# Substitutions in a minibinder against a DUF6984 protein

The target is a DUF6984 domain-containing protein from Pseudomonadota.

Target sequence: MRQIDPKEKRLIAFLALAGGVQLSLPARQRVWVVNQEMGSIRADYCPAGCRVLSVASHEFEDDDEVPIIASLLLTEDGRFGELDFWKINDEPIISWPVAPSL

Starting binder: NPLRKEVPSFEVDASGGARIKVLIAIKETSDGIKANAAFLAERDGVSQPVPRKFTLEAGADVSFEEFLERLRARIDEALEEIKEELAQ

Structure prediction before any mutation:
Amino acid sequence: MRQIDPKEKRLIAFLALAGGVQLSLPARQRVWVVNQEMGSIRADYCPAGCRVLSVASHEFEDDDEVPIIASLLLTEDGRFGELDFWKINDEPIISWPVAPSL
Amino acid sequence: NPLRKEVPSFEVDASGGARIKVLIAIKETSDGIKANAAFLAERDGVSQPVPRKFTLEAGADVSFEEFLERLRARIDEALEEIKEELAQ
């Protein structure tokens, strides 16, 4: 279990905006990695059995041109639950998605 | 190298101004052909909470053309389900 990365926070914020969802992370959000190959994370209060619902997804392109889908999932009470990454050919991700900058 | 051919991604229109993007990856496995399909929906620039995905596999005895026919049928079925969800 570790502190959330700033890049992860920015991507969560981007996905929340993309889904039209209000979401506020605590200043010190702890997470655990639930998929080491894809780098998917869950909030510390949302272990593997915790129910989450997808609220937004966005397509990114890996360095080999294969799509990576990043998804934001919330707990039933609307808190951050999971940030999911899935490269659609099931190969390891080469370059993890980052939030688009302006 | 093992990548035969990827069917390109495409978009379809759905009711209420929604659009569905279909993403497909096809590759050979140790014993045949595998495809993953993912579906992303959007309405008025807002991501919709209907993500769907599936995996289709076939053995080496199934031709690529027959595999693509099966894949199309599964994609069409998934699209119909998503369109119904978006209409609600």

None of these binders has been made or tested, and all structures and binding effects are computed.

## S47Y

If S47Y were made in the starting binder, our first reference, would it be worth keeping?

Prediction: No, binding declines. On binder strand 4, S47 lies against target A56 and hydrogen-bonds to the backbone of target A18 and S57. Tyrosine packs against S57 and pairs with its backbone, but gives up A18 and A56. The binder shifts, breaking the salt bridge from its K34 to target D90. The ring probably needs more room than this site offers.

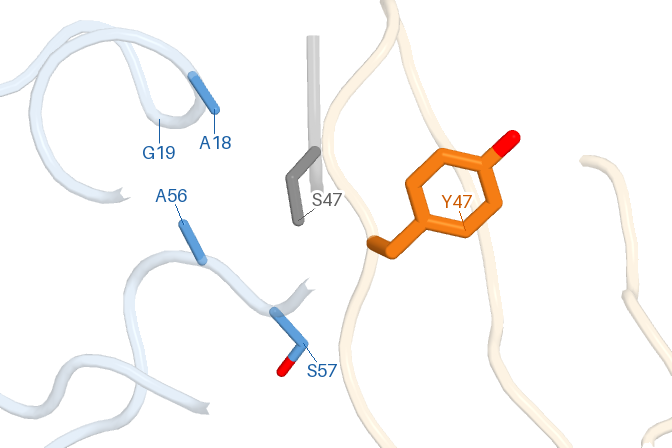
S47Y beside target A18, G19, A56 and S57, with the old side chain gray, the new one orange and target residues blue. Dashes in these pictures mark polar contacts in a single prediction; some don't hold up in repeat predictions, and the text doesn't count them.

## L40D

Does the L40D mutant weaken or strengthen association with the target?

Prediction: It weakens it greatly. L40, on binder strand 3, rests against target E59 and I69. With aspartate, the binder cannot be placed reliably. A likely cause is that the substitution removes nonpolar cover from I69 and brings a negative charge close to E59.

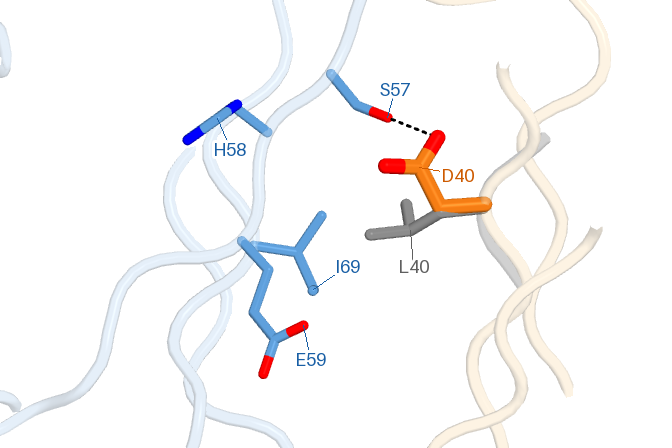
L40D with target S57, H58, E59 and I69.

## V50L

Does V50L leave binding unchanged?

Prediction: No, binding goes up. Neither side chain at this binder loop position keeps a contact with the target, so the benefit appears indirect. The binder settles differently: its R4 and K27 gain salt bridges to target E65 and D64, respectively, and its A25 trades target N89 for V66. Binder K34 loses target D90, and binder N36 leaves target W86. The contacts do not show why leucine brings this about. V50L is carried forward in the new reference.

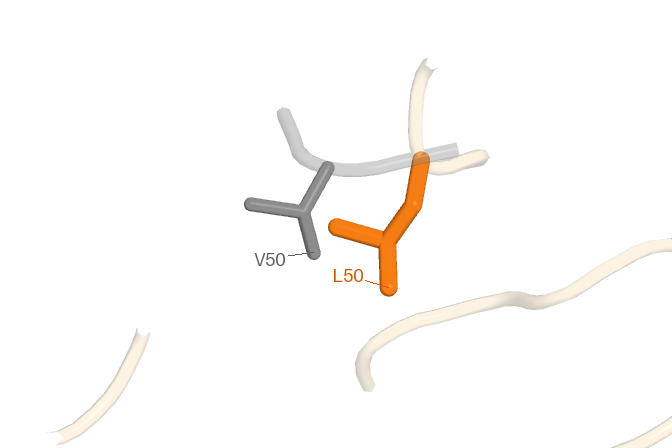
V50L, with the old binder laid onto the new pose and no target residue near enough to draw.

## P49T

Would P49T be worth adopting for binding purposes?

Prediction: No, binding declines with it. P49, on binder strand 4, only grazes target S54, S57 and S71. Threonine packs against target V55, but the binder moves and loses the links from its R4 to target E65 and its A25 to target V66. Proline restricts the backbone, and that shape may matter more than an added contact.

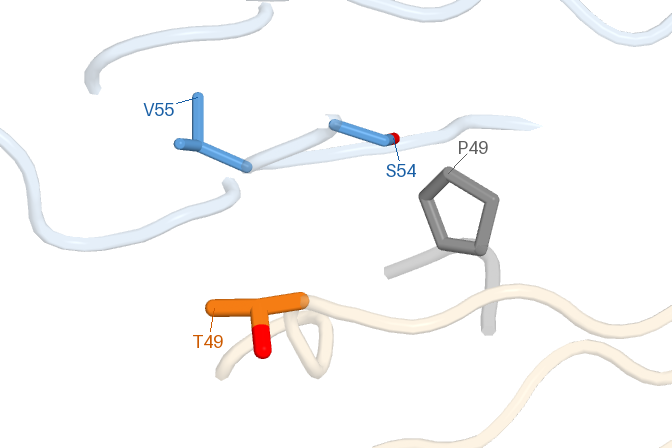
P49T near target S54 and V55, with the old binder laid onto the new pose.

## K27R

Does K27R strengthen or weaken the association?

Prediction: It weakens it sharply. From binder strand 2, K27 lies against target D64 and forms salt bridges with both D64 and E91. Arginine retains only E91, and the bridge from binder R4 to target E65 also disappears. Since the charge is the same, the longer side chain and its flat tip probably fit less well between the acidic groups.

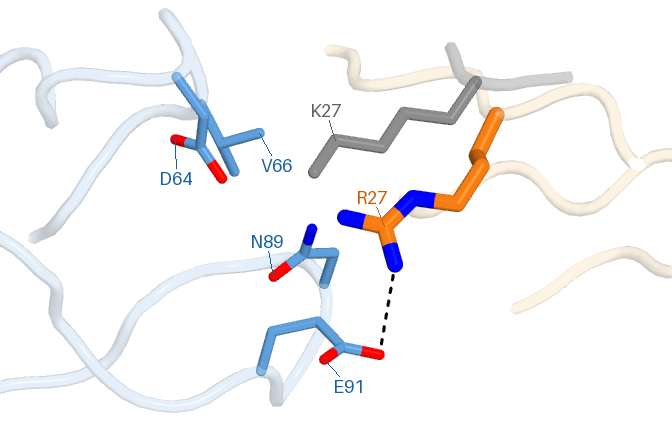
K27R among target D64, V66, N89 and E91.

## S47L

Is binding the same after S47L?

Prediction: No, it goes down. In the reference, binder S47 pairs backbone to backbone with target S57. Leucine keeps a hydrogen bond to that residue and adds packing against target S57 and I69. However, binder V46 comes away from target A56, and binder A25 from target I88. Making room for leucine seems to cost more than its own contacts repay.

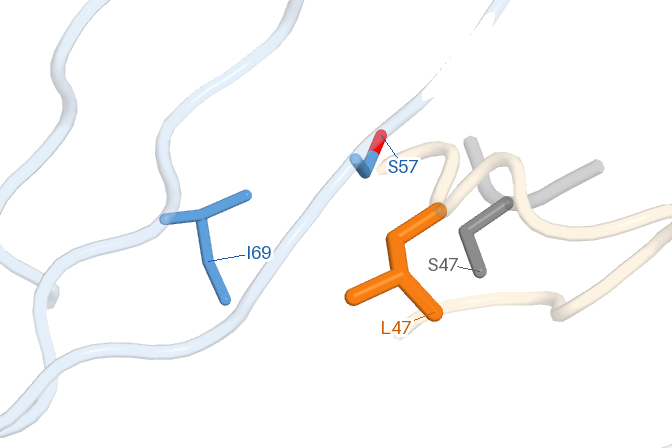
S47L near target S57 and I69, with the old binder laid onto the new pose.

## S47Y with V50L

With V50L now in place, would S47Y be worth keeping?

Prediction: No, binding declines steeply. The reference has the backbone hydrogen bond between binder S47 and target S57, whereas the mutant has no dependable bound arrangement from which to read contacts. Tyrosine is unfavorable with or without V50L, which suggests that the problem is local crowding.

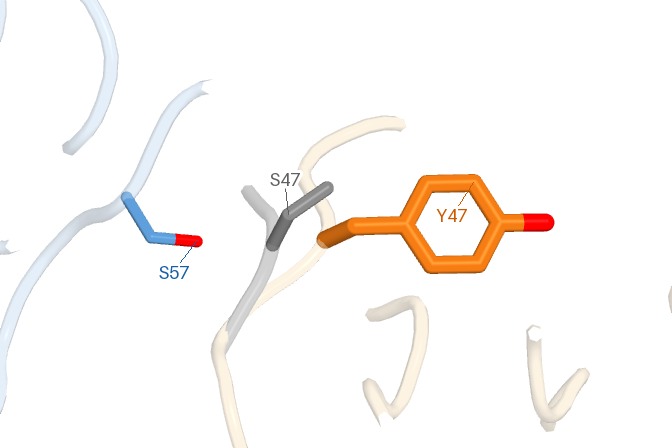
S47Y beside target S57.

## V46K

Does V46K weaken or strengthen the binder's hold on the target?

Prediction: It weakens it greatly. V46, on binder strand 4, nestles against target G19 in a helix and A56 in a strand. The lysine mutant's position on the target is uncertain. Glycine and alanine offer a surface suited to a compact nonpolar group, and a long, charged side chain probably sits poorly there.

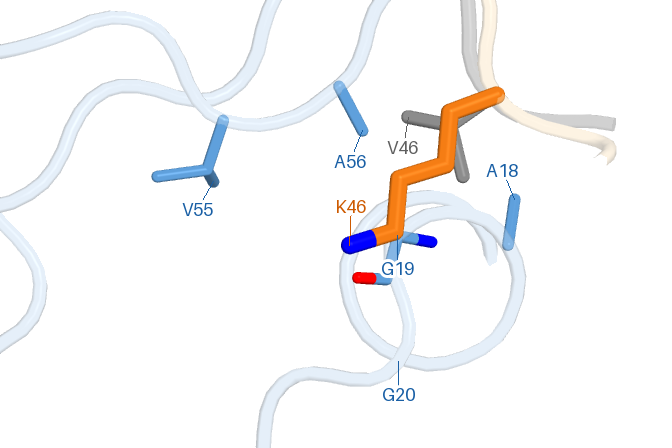
V46K laid onto the earlier pose, near target A18, G19, G20, V55 and A56.

## K21N

Does K21N leave binding as it is?

Prediction: No, binding drops a long way. K21, on binder strand 2, lies along target E59 and forms a salt bridge with it. Asparagine is shorter and neutral, and makes no lasting target contact. Binder K27 also loses its bridge to target D64. The site appears to need lysine's reach, its charge, or both.

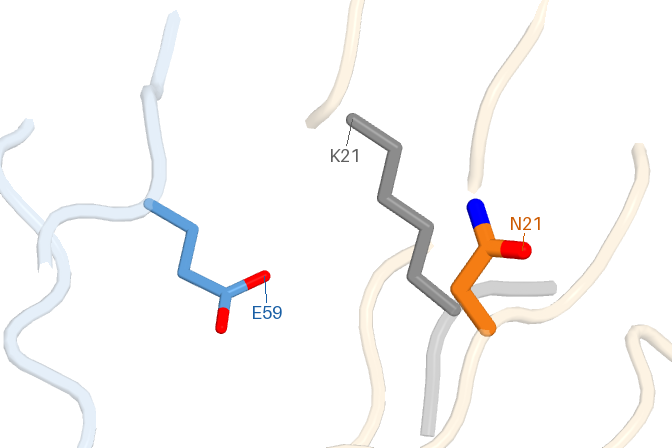
K21N beside target E59.

## L40F

If L40F were adopted, would it help binding?

Prediction: No, binding becomes much worse. Binder L40 contacts target I69, and phenylalanine extends that packing to target S57 and H58. Yet the pose changes, costing binder K21 its packing against target E59 and binder R4 its bridge to target E65. The rigid ring may push the binder out of its preferred seat, so being hydrophobic seems insufficient here.

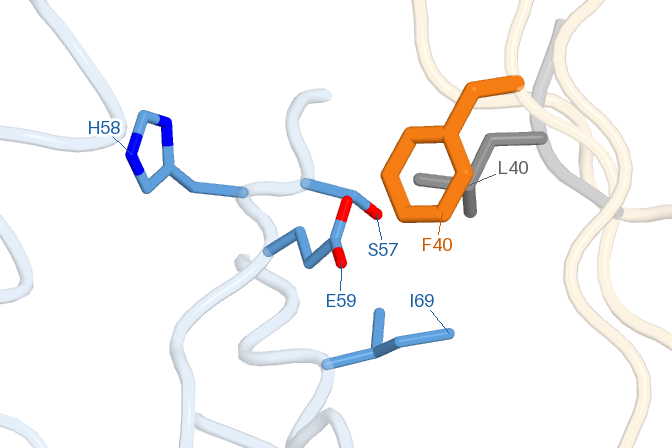
L40F with target S57, H58, E59 and I69.

## L40M

Does the L40M mutant weaken or strengthen the association?

Prediction: It does neither to any clear degree. Methionine preserves leucine's contact with target I69 and adds target S57, while binder R4 loses target E65 and binder V46 loses target A56. A flexible nonpolar chain of about leucine's size seems acceptable where a charge or a ring is not. The reference keeps L40.

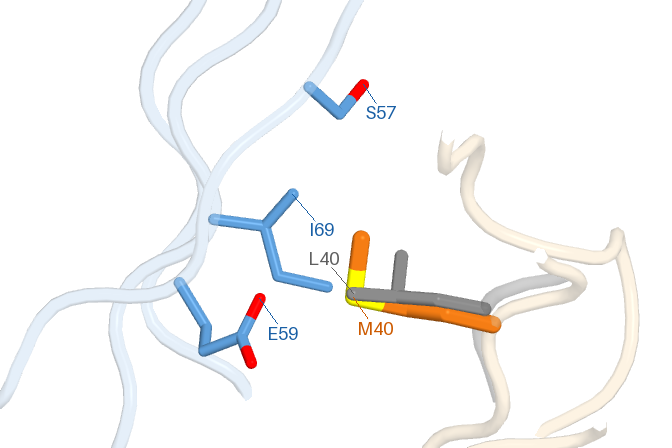
L40M with target S57, E59 and I69.

## P49Q

Is binding unaffected by P49Q?

Prediction: No, it falls. Like proline, glutamine only brushes the target, here at S54 and V55. The binder nevertheless moves, much as with threonine, and its R4 and K27 lose their bridges to target E65 and D64. This supports the idea that proline contributes through backbone shape.

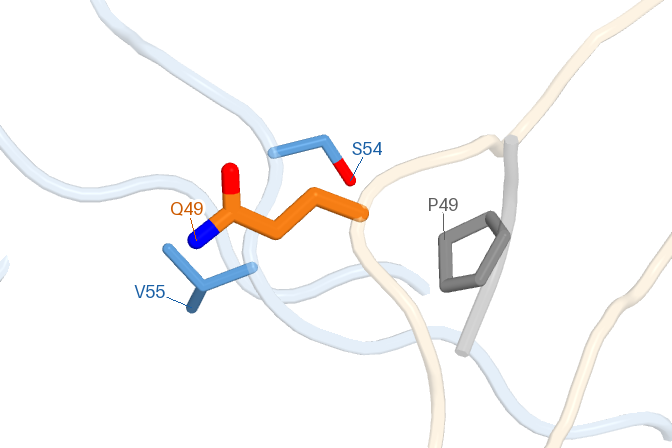
P49Q near target S54 and V55, with the old binder laid onto the new pose.

## G45Y

Would G45Y be a substitution worth keeping?

Prediction: No, binding declines severely. Glycine and tyrosine at this binder loop position both make only glancing contact with target A18, so the contacts do not explain the result. One possibility is that the loop needs backbone angles that glycine adopts most easily.

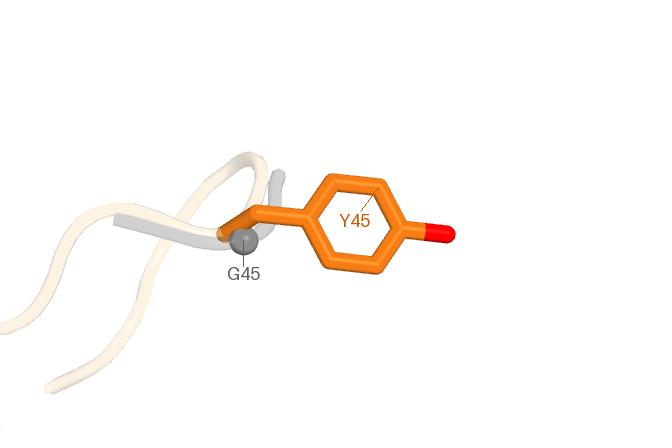
G45Y, with no target residue close enough to draw.

## V7I

Does V7I weaken or strengthen association with the target?

Prediction: It strengthens it. Neither valine nor isoleucine at this binder loop position touches the target consistently. Nearby, however, binder L3 gains packing against target E65 and V66, while binder R4 gives up its bridge to E65. The extra carbon may help arrange the N-terminal loop so that L3 reaches this surface. V7I joins V50L in the reference.

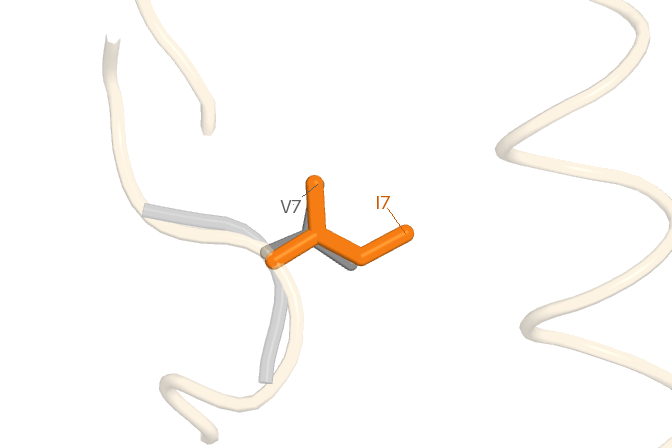
V7I, with no target residue within drawing distance.

## P49I

Does P49I leave binding unchanged?

Prediction: No, binding goes down sharply. Binder P49 skims target S57 and S71. Isoleucine gains a backbone hydrogen bond to target S57 and packs against target I69, but binder L3 leaves target E65 and V66, and binder K21 loses its packing against target E59. Once more, replacing proline seems to disturb the fit well beyond its own position.

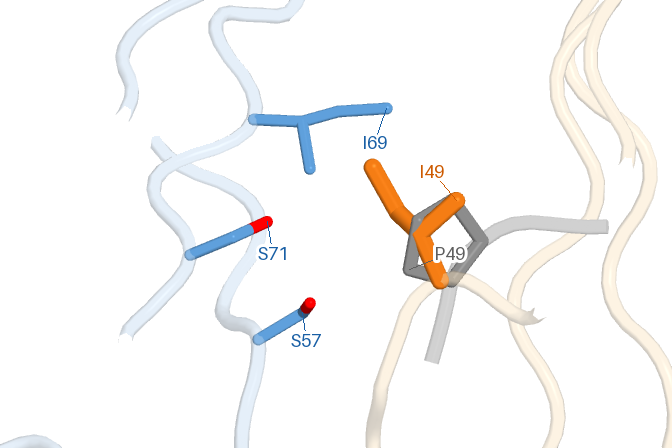
P49I with target S57, I69 and S71.

## K53R

If K53R were adopted, would binding benefit?

Prediction: Not especially; it barely changes. From a binder loop, K53 rests against target W86, and arginine does the same. Both offer a long, positively charged side chain that can lie along an aromatic ring, which may explain the tolerance. The reference keeps K53.

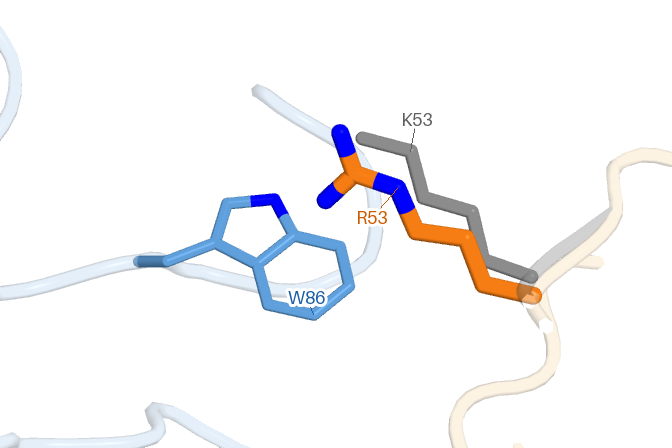
K53R beside target W86.

## K5E

Does the K5E mutant associate more weakly or more strongly?

Prediction: More weakly. K5, in the binder's N-terminal loop, forms a salt bridge with target E65. Glutamate finds no stable partner, and binder L3 loses its packing against target E65 and V66. Repulsion between the glutamates plausibly lifts the loop away.

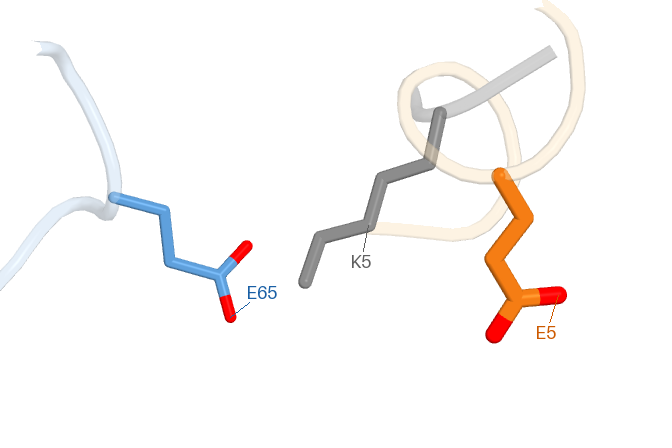
K5E beside target E65.

## A41V

Does binding stay the same with A41V?

Prediction: No, it decreases. Neither alanine nor valine at this position on binder strand 3 holds a target contact. Still, the pose shifts: binder L3 leaves target E65 and V66, and binder A25 trades target V66 for N89. The branched side chain may alter packing within the binder, though the contacts leave the cause open.

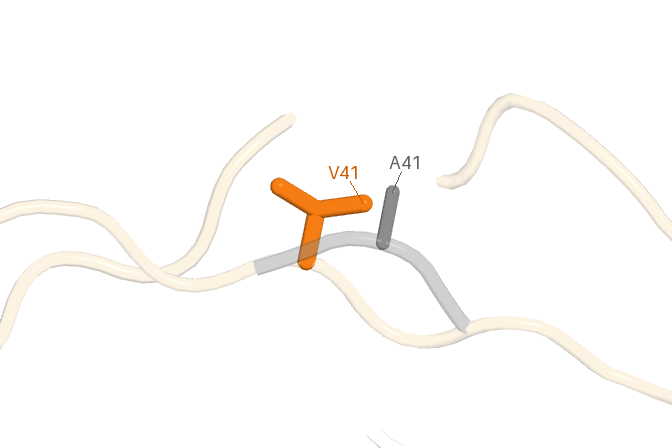
A41V, with no target residue near enough to show.

## S47W

Would S47W be worth keeping for binding purposes?

Prediction: No, binding declines greatly. Binder S47 pairs with the backbone of target S57, but the tryptophan mutant yields no trustworthy placement. Together with tyrosine and leucine, this suggests that the closely approaching strands leave little space for a large side chain.

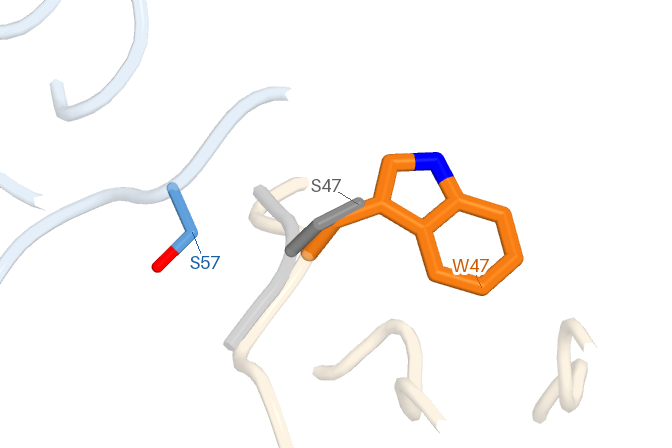
S47W laid onto the earlier pose, beside target S57.

## The design with V7I and V50L

The best design overall carries V7I and V50L. It is predicted to bind far better than the starting binder, and its interface is modelled with confidence.

Final sequence: NPLRKEIPSFEVDASGGARIKVLIAIKETSDGIKANAAFLAERDGVSQPLPRKFTLEAGADVSFEEFLERLRARIDEALEEIKEELAQ

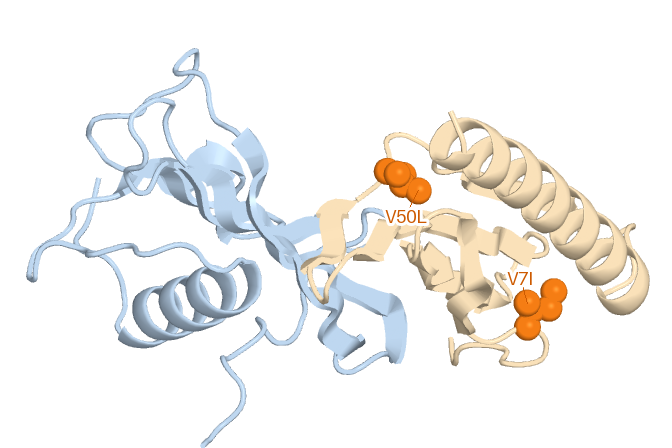
The final complex, with the target pale blue, the binder pale orange and the substituted side chains I7 and L50 as orange spheres.

## What does this target want from a binder?

The predictions favor lysines facing the target's acidic residues: binder K5 at E65, K21 at E59, and K27 between D64 and E91. They also favor a central patch of small to medium nonpolar side chains. Binder L23 and L40 cover target I69 and E59, A25 meets target V66 and I88, and A38 meets target W86 and I88. Alongside, binder N36 hydrogen-bonds to the backbone of target I88. The roles of binder L23, A25, N36 and A38 rest on modelled contacts alone. Methionine is tolerated at binder position 40, and arginine at position 53 against target W86.

Around binder strand 4, the predictions favor a close fit, with V46 against target G19 and A56 and a small S47 paired with target S57. Binder G45 and P49 probably maintain the local shape. Binder I7 and L50 appear to help indirectly, with I7 accompanying the packing of binder L3 against target E65 and V66.

In the binder, the predictions argue against bulk at 45 or 47, lysine at 46, valine at 41, aspartate or phenylalanine at 40, and replacing P49. They also disfavor removing the positive charge at 5 or 21, and even the conservative change to arginine at 27. A new local contact is no guarantee of better predicted binding when contacts elsewhere are lost.